The nanobody covered a surface of a Bacillaceae thioredoxin family protein made up of a short helical stretch, an adjoining hydrophobic loop, and a charged strand with the loop that follows it. All structures and binding changes reported here were predicted by computation, not observed in experiments.

Target sequence: MEPLLVHSLDELETFLASHETKAIYISQENCSVCHALWPQVHPLFEQASIPLAKVDATQVKEIAGKFLVFTVPTIIVLKGDREEIRESRFIQVAKLAEDLRRLSK

Starting nanobody: QVQLQESGGGTVQPGGSLKLSCSAAPEGGFRIVEMGWFRQAPGQEREFVAGIDFEDGSVYYADSVKGRFTISRDNAMNAVYLQMNSVKAEDTAVYYCAAQMLYPRRGGEYYLAYWGQGTQVTVSS

Predicted structure:
């Protein structure tokens, strides 16, 4: 499943309401680390069949307050309203992949 | 329940300085991941100001405050501080302390966000 590119709070809220288990990847246009990491991260969610939204914090200004995001990149995996996985900055892809396998059960 | 207590708000002249403080009341069973400050002016969305990672001390600033504000922490006191220098009228807002906490539970850990009640900062002549 291709990731959803989110451009507004309304789009984000619709995405979150549509899925029990889902993920958001919070990025910014001027974040070179975010862009370099993205191709390593999104396939993990495709493999796990977990819906993923990519959110630009500059466009969705509410994201920082809504999810308490201090820096980018940040990835958050939710079951319902509960945050099960949260990684920021130095996201360890192998650890994330393992955590997703455990969560999918 | 974790309680965040802000202090240090008040009125300051343009170009002046003010220091905000925030501490988490003692409560066992949690680890502070990050703490920081958000602000909200009337009619505006709440915006990020500054944050600090409690593990490695990395600091983050909104572009609008970079070079003027300095965030610091005291791990022993579960506290974060915001030194506001060269303040401008546009810095007038309610400032909220916020913390991301990690709690253990059976089968893993989970994250909870906490917000303070806010402290008013007013920049005026």
């Amino acid at each position: 499943m291709e990731p959803l590119l989110v451009h507004s709070l309304d789009e984000l809220e619709t995405f979150l309401a549509s899925h029990e288990t889902k993920a958001i990847y919070i990025s910014q246009e001027n974040c070179s680390v975010c862009h370099a990491l993205w191709p390593q991260v999104h396939p993990l969610f495709e493999q796990a069949s977990i819906p993923l939204a990519k959110v630009d914090a500059t466009q969705v200004k509410e994201i920082a307050g809504k999810f308490l995001v201090f820096t980018v990149p940040t990835i958050i995996v939710l079951k319902g309203d509960r945050e099960e996985i949260r990684e920021s900055r130095f996201i360890q892809v192998a650890k994330l992949a393992e955590d997703l396998r455990r969560l999918s059960k | 329940q974790v309680q965040l207590q802000e202090s240090g708000g008040g009125t300051v002249q343009p170009g002046g300085s003010l220091k905000l403080s925030c501490s988490a009341a003692p409560e066992g069973g949690f680890r502070i991941v990050e703490m920081g400050w958000f602000r909200q002016a009337p009619g505006q969305e709440r915006e990020f100001v500054a944050g600090i990672d409690f593990e490695d001390g990395s600091v983050y600033y909104a572009d609008s405050v970079k070079g003027r504000f300095t965030i610091s922490r005291d791990n022993a006191m579960n506290a974060v501080y915001l030194q506001m220098n060269s303040v401008k009228a546009e810095d007038t807002a309610v400032y909220y302390c916020a913390a991301q906490m990690l709690y253990p539970r059976r089968g893993g850990e989970y994250y909870l966000a906490y917000w303070g009640q806010g402290t008013q900062v007013t920049v005026s002549s």

Residues are numbered sequentially along each chain, not by an antibody scheme. In the starting complex, binder framework residues F38, F48 and W115 covered the target's A64, G65, L68 and F70. CDR2 reached target R89, and CDR3 ran from L68 to the strand carrying R82, E84 and R86. All substitutions were made in the binder, each on the best design so far, called the current lead.

## Variant 1: E34D

Swapped into the starting design, E34D was predicted to impair binding. E34 in CDR1 had rested against target F70, and the variant could not be placed confidently on the target. Aspartate keeps the charge but is one methylene shorter, so it may have offered the ring less nonpolar surface.

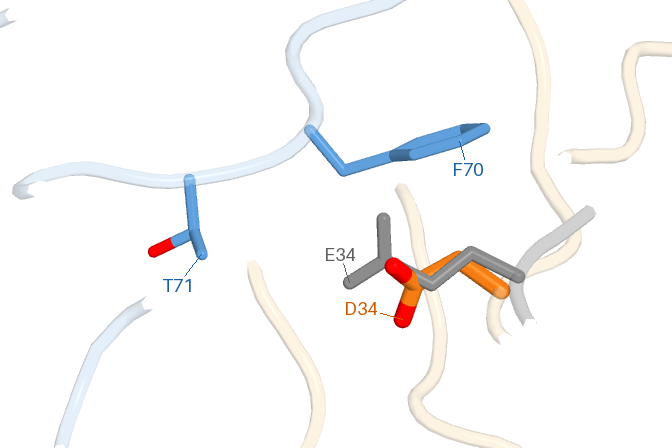
E34D beside target F70 and T71, with the old side chain in gray, the new one in orange and target residues in blue. Throughout, dashed lines are the polar contacts of just the one model drawn; the text goes by what most predictions agree on, which may be fewer bonds.

## Variant 2: S58R/Y111S

With S58R/Y111S present, the binder's modelled hold loosened. S58 in CDR2 had hydrogen-bonded to target R89, while Y111 in CDR3 lay against target R86 and hydrogen-bonded to its backbone. No reliable complex emerged. Repulsion between two arginines or loss of the tyrosine ring could each have contributed.

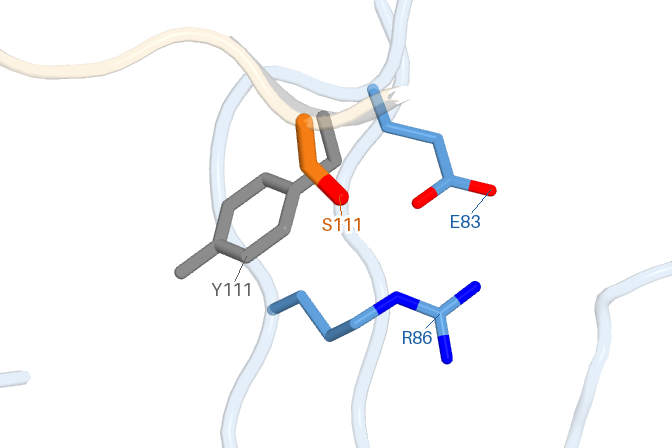
Y111S with target E83 and R86, laid onto the earlier design's pose.

## Variant 3: M35F/D56T

The M35F/D56T variant showed diminished predicted binding. M35 in CDR1 had only grazed target F70, as D56 in CDR2 had target F90. The variant's position was uncertain, and such marginal contacts did not explain the loss.

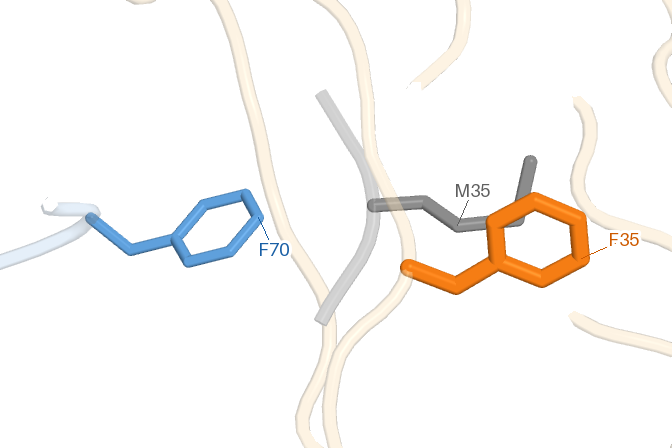
M35F near target F70.

## Variant 4: Q100Y

Introducing Q100Y impaired computed binding. Q100 in CDR3 had sat against target L68 and R86, and no dependable arrangement was found with tyrosine there. A rigid aromatic ring may have been too bulky for this space.

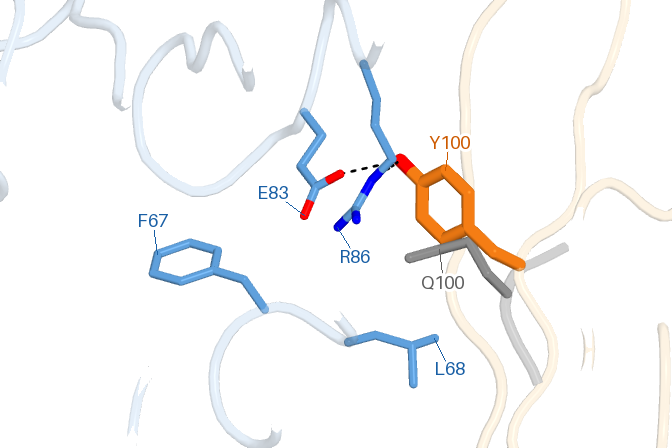
Q100Y among target F67, L68, E83 and R86.

## Variant 5: Y60Q/R105Y

With Y60Q/R105Y, the hold on the target was expected to loosen. Y60 in CDR2 had contacted target T71 and R89, hydrogen-bonding to the latter. R105 in CDR3 had formed a salt bridge with target E84, though close to the like-charged R82. The variant lacked both the ring at 60 and the charge at 105 and gave no trustworthy complex, leaving their separate costs unknown.

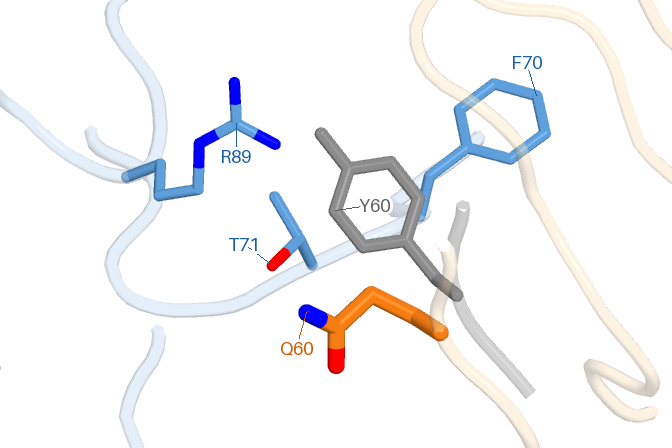
Y60Q with target F70, T71 and R89.

## Variant 6: G36F/Y110L

For G36F/Y110L, predicted binding was greatly diminished, and the binding geometry was unresolved. G36 in CDR1 had been in faint contact with target F70, and Y110 in CDR3 with target E83. A ring in place of glycine may have crowded the surface facing F70, although its effect was not isolated.

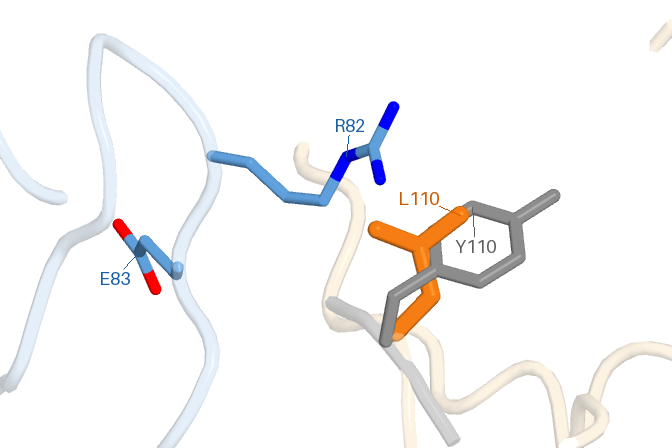
Y110L with target R82 and E83, laid onto the earlier design's pose.

## Variant 7: M35Y/D53E

Swapping in M35Y/D53E severely impaired modelled binding. M35 had scarcely reached target F70, and D53 in CDR2 had no persistent partner. No convincing complex formed, and the old contacts offered little explanation. Both aromatic replacements of M35 accompanied losses, but neither was tested alone.

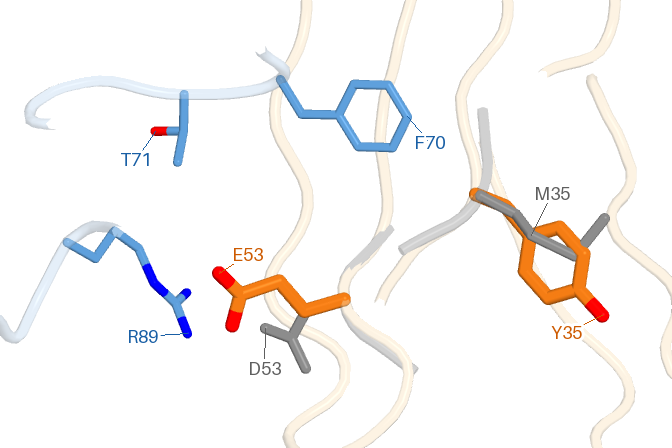
D53E and M35Y with target F70, T71 and R89, laid onto the earlier design's pose.

## Variant 8: E34D/Y111D

With E34D/Y111D present, the predicted hold loosened sharply and the binder's placement was uncertain. The loss exceeded that of E34D alone, suggesting an added cost from Y111D. Aspartate probably could not replace the tyrosine's broad contact with target R86, and it may have been repelled by target E83.

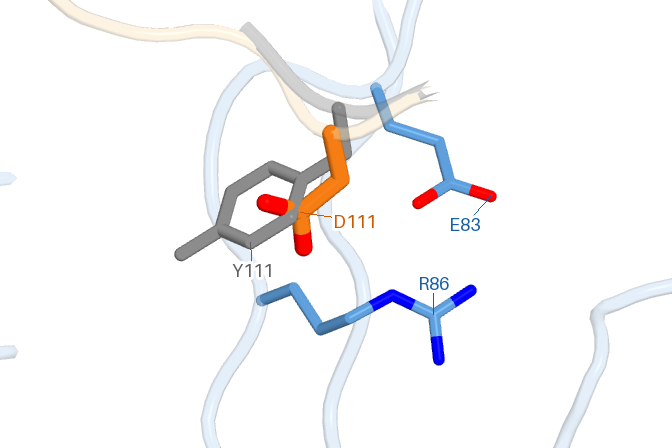
Y111D with target E83 and R86, laid onto the earlier design's pose.

## Variant 9: E34V/D56Y

The E34V/D56Y variant had much lower computed binding and no dependable structure on the target. Valine, like aspartate, may have been too short to reproduce E34's contact with target F70. Tyrosine also replaced an acid at the edge of target F90, so neither substitution could be singled out.

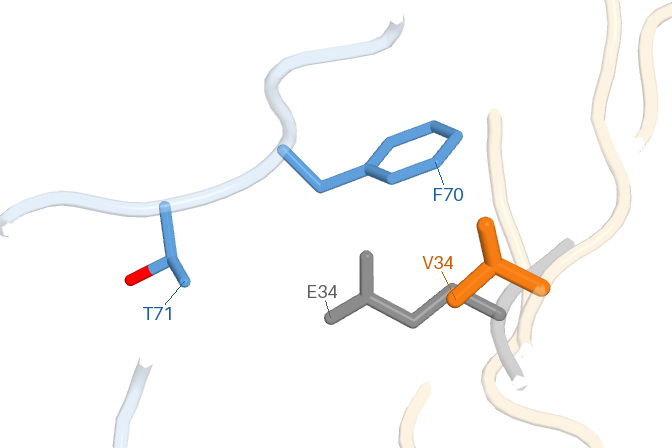
E34V beside target F70 and T71.

## Variant 10: D56E/S58N

Introducing D56E/S58N was predicted to impair binding. D56 had skimmed target F90, and S58 had hydrogen-bonded to target R89. Both replacements were polar and somewhat larger, but with the complex poorly defined, the cause remained unclear. The starting design was still the current lead.

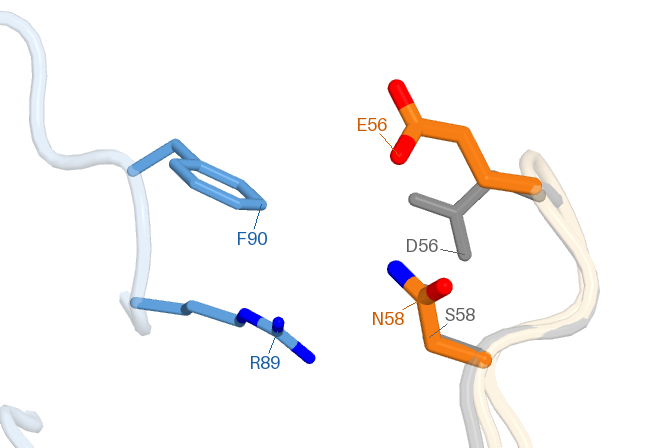
S58N and D56E with target R89 and F90.

## Variant 11: S58I/E109R

With S58I/E109R, the modelled hold tightened. Position 58 gave up its hydrogen bond to target R89 for a light touch on F90. Position 109 in CDR3, previously without a steady partner, now lay near the like-charged target K95. These contacts did not explain the gain, but they indicated that the serine's hydrogen bond was dispensable. Both substitutions were carried forward.

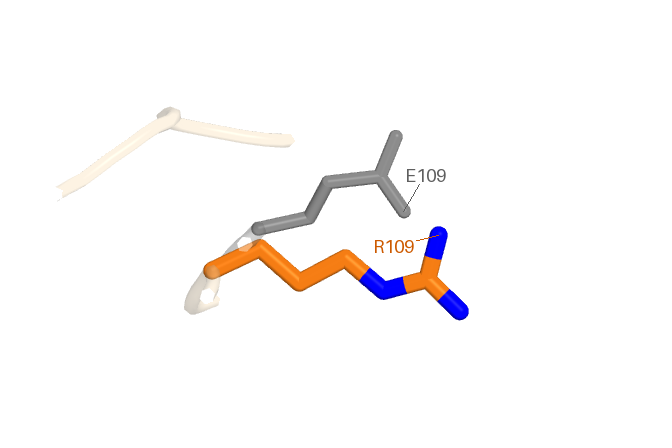
E109R, with no target residue close enough to be drawn.

## Variant 12: Q100L

The Q100L variant showed enhanced predicted binding and became the current lead. Glutamine had contacted target L68 and R86, whereas leucine lay against R86 alone. Given the loss with tyrosine, the site appeared to suit a medium-sized aliphatic group, which could cover the arginine's hydrocarbon stem without burying a polar amide.

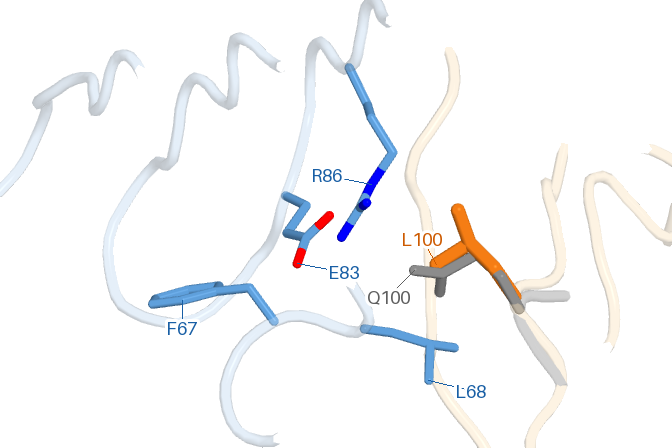
Q100L among target F67, L68, E83 and R86.

## Variant 13: I58Y/G108V

Swapped into the current lead, I58Y/G108V boosted computed binding, and both were retained. In that lead, I58 had come to rest against target R89, and tyrosine kept this contact. Position 108 in CDR3 had no lasting target contact before or after, and the salt bridge from binder R105 to target E84 disappeared. An aromatic face may have suited the arginine better, or valine may have restrained the loop.

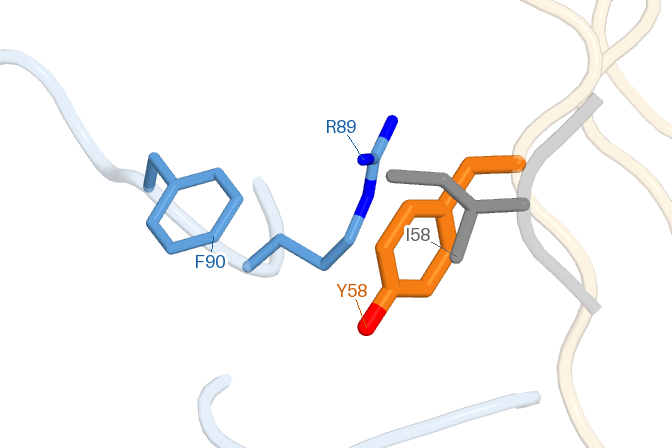
I58Y with target R89 and F90.

## Variant 14: G36Y/A113Y

With G36Y/A113Y present, the expected hold loosened drastically, and no credible complex was obtained. G36 had bordered target F70, and A113 in CDR3 had sat against target L68. Two large rings replacing such small residues probably obstructed close approach to the hydrophobic loop, though either might have sufficed.

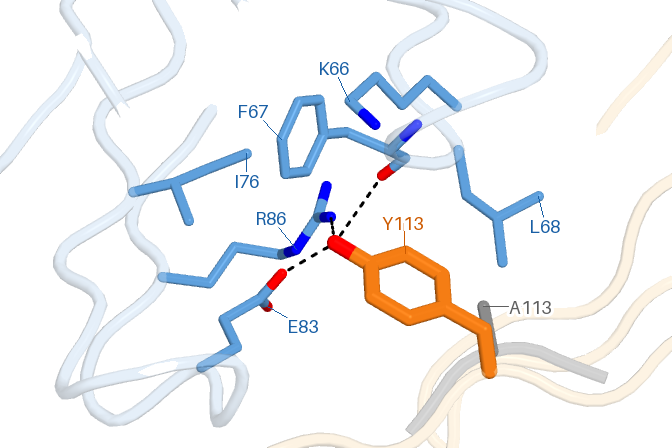
A113Y among target K66, F67, L68, I76, E83 and R86.

## Variant 15: E55S

For E55S, predicted binding was essentially preserved. Neither glutamate nor serine at this CDR2 position engaged the target consistently, which suggested that the charge mattered little. The current lead kept E55.

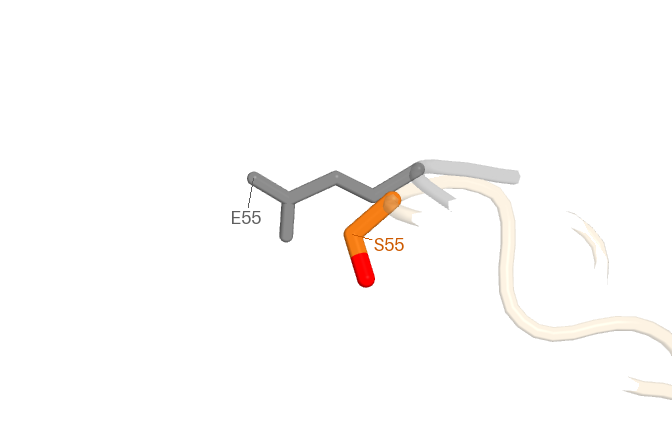
E55S, with no target residue near enough to be shown.

## Variant 16: G51E

Introducing G51E severely impaired modelled binding. Glycine at this CDR2 position had just brushed target F70, whereas glutamate pressed against it and formed a salt bridge with target R89. Binder Y58 also gained contact with F90. However, binder Y60 lost its F70 contact and its hydrogen bond to R89, and binder F38 lost contact with target G65. The new bridge apparently could not repay the cost of disturbing these neighbors and crowding a charge against F70.

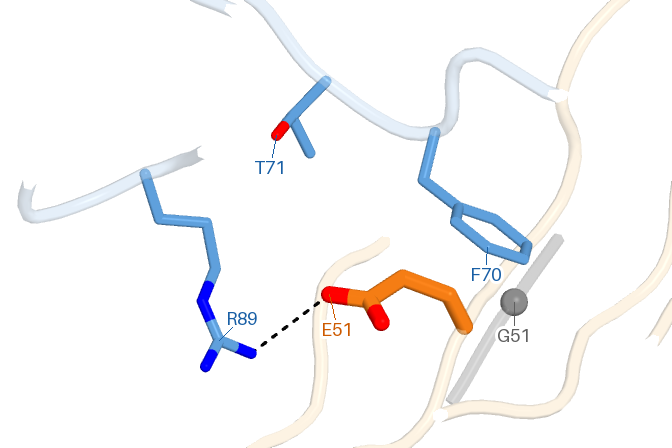
G51E with target F70, T71 and R89.

## Variant 17: A113G

With A113G, the computed hold stayed about the same. Removing the methyl group left only a slight contact with target L68, so that packing seemed to contribute little. A113 was kept.

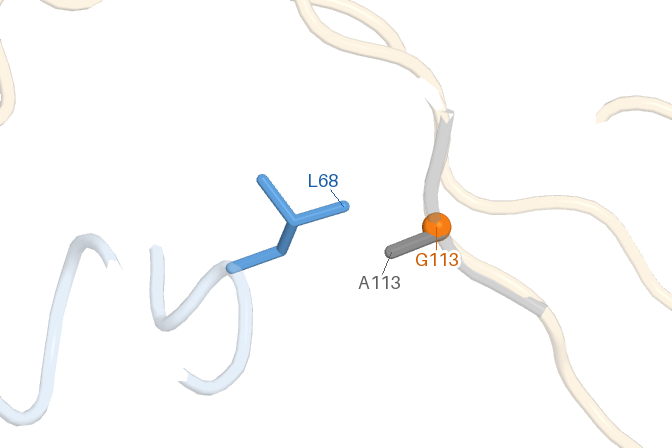
A113G beside target L68.

## Variant 18: Y58V/R109E

The Y58V/R109E variant showed diminished predicted binding. Valine still contacted target R89, but had less surface to offer than tyrosine. R109 had lightly touched target E84, and the restored glutamate lay at the fringe of both E83 and E84. Reduced packing, repulsion between acids, or both may have been responsible, and the current lead was unchanged.

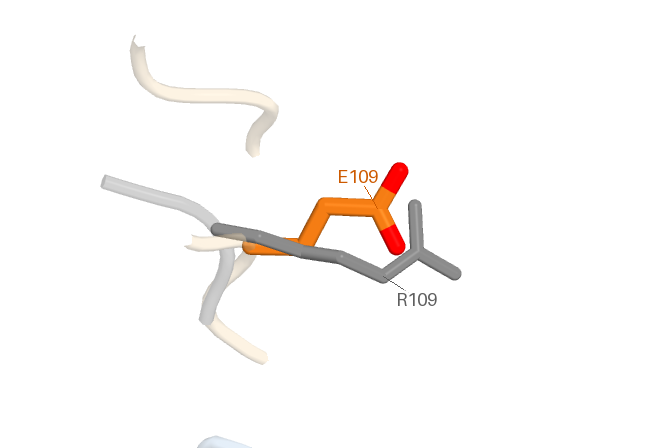
R109E, with no target residue close enough to be drawn.

## Variant 19: Y60D

Swapped into the current lead, Y60D was predicted to impair binding. Tyrosine had spanned target F70, T71 and R89 and hydrogen-bonded to R89. Aspartate retained only T71, which binder Y58 now also contacted. As the Y60Q pair had hinted, the ring's reach seemed important, and a complementary charge did not replace it.

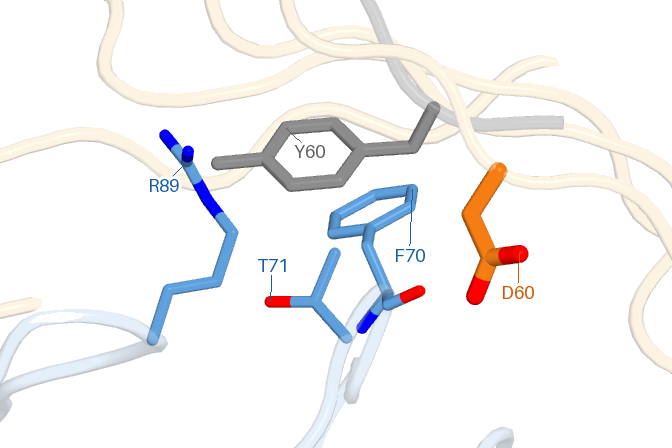
Y60D with target F70, T71 and R89.

## Final design and target preferences

The best design was variant 13, which carried S58Y/Q100L/G108V/E109R. Its predicted binding was far better than that of the starting nanobody, and its interface was modelled with confidence.

Final nanobody: QVQLQESGGGTVQPGGSLKLSCSAAPEGGFRIVEMGWFRQAPGQEREFVAGIDFEDGYVYYADSVKGRFTISRDNAMNAVYLQMNSVKAEDTAVYYCAALMLYPRRGVRYYLAYWGQGTQVTVSS

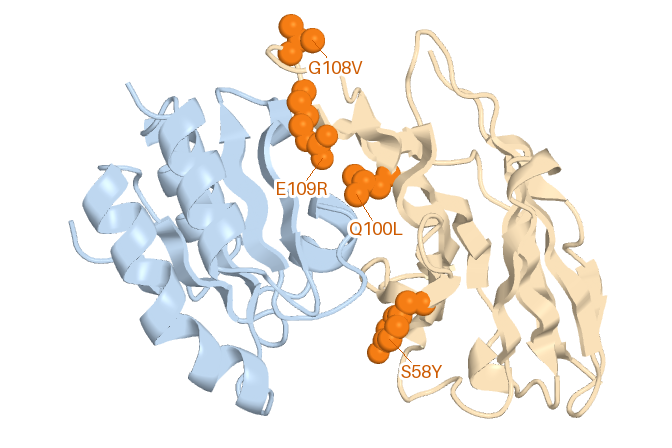
The whole final complex, with the target in pale blue, the binder in pale orange and side chains that differ from the start as orange spheres.

The predictions favored close, largely nonpolar coverage of target L68 and F70. Binder F38, F48, A98 and W115 provided this and were never varied, while E34 outperformed the shorter aspartate against F70. Small residues were favored around this loop, with glycine at 36 and 51 and alanine or glycine at 113.

At target R89, the predictions favored tyrosine at binder position 60 and, less certainly, at 58, with D53 and D56 supplying salt bridges in the final complex. Along the strand, they favored leucine at 100 against target R86 and tyrosine at 111, which lay along E83 to R86 and made a backbone hydrogen bond with E83. Binder Y110 covered target R82. V108 and R109 entered only in pairs, so their own value remained uncertain.

The predictions argued against an aromatic ring at 100, short polar replacements for Y60 or Y111 and, on evidence from paired substitutions, rings at 35, 36 or 113. They also disfavored adding a salt bridge where it displaced existing packing around target F70 and R89.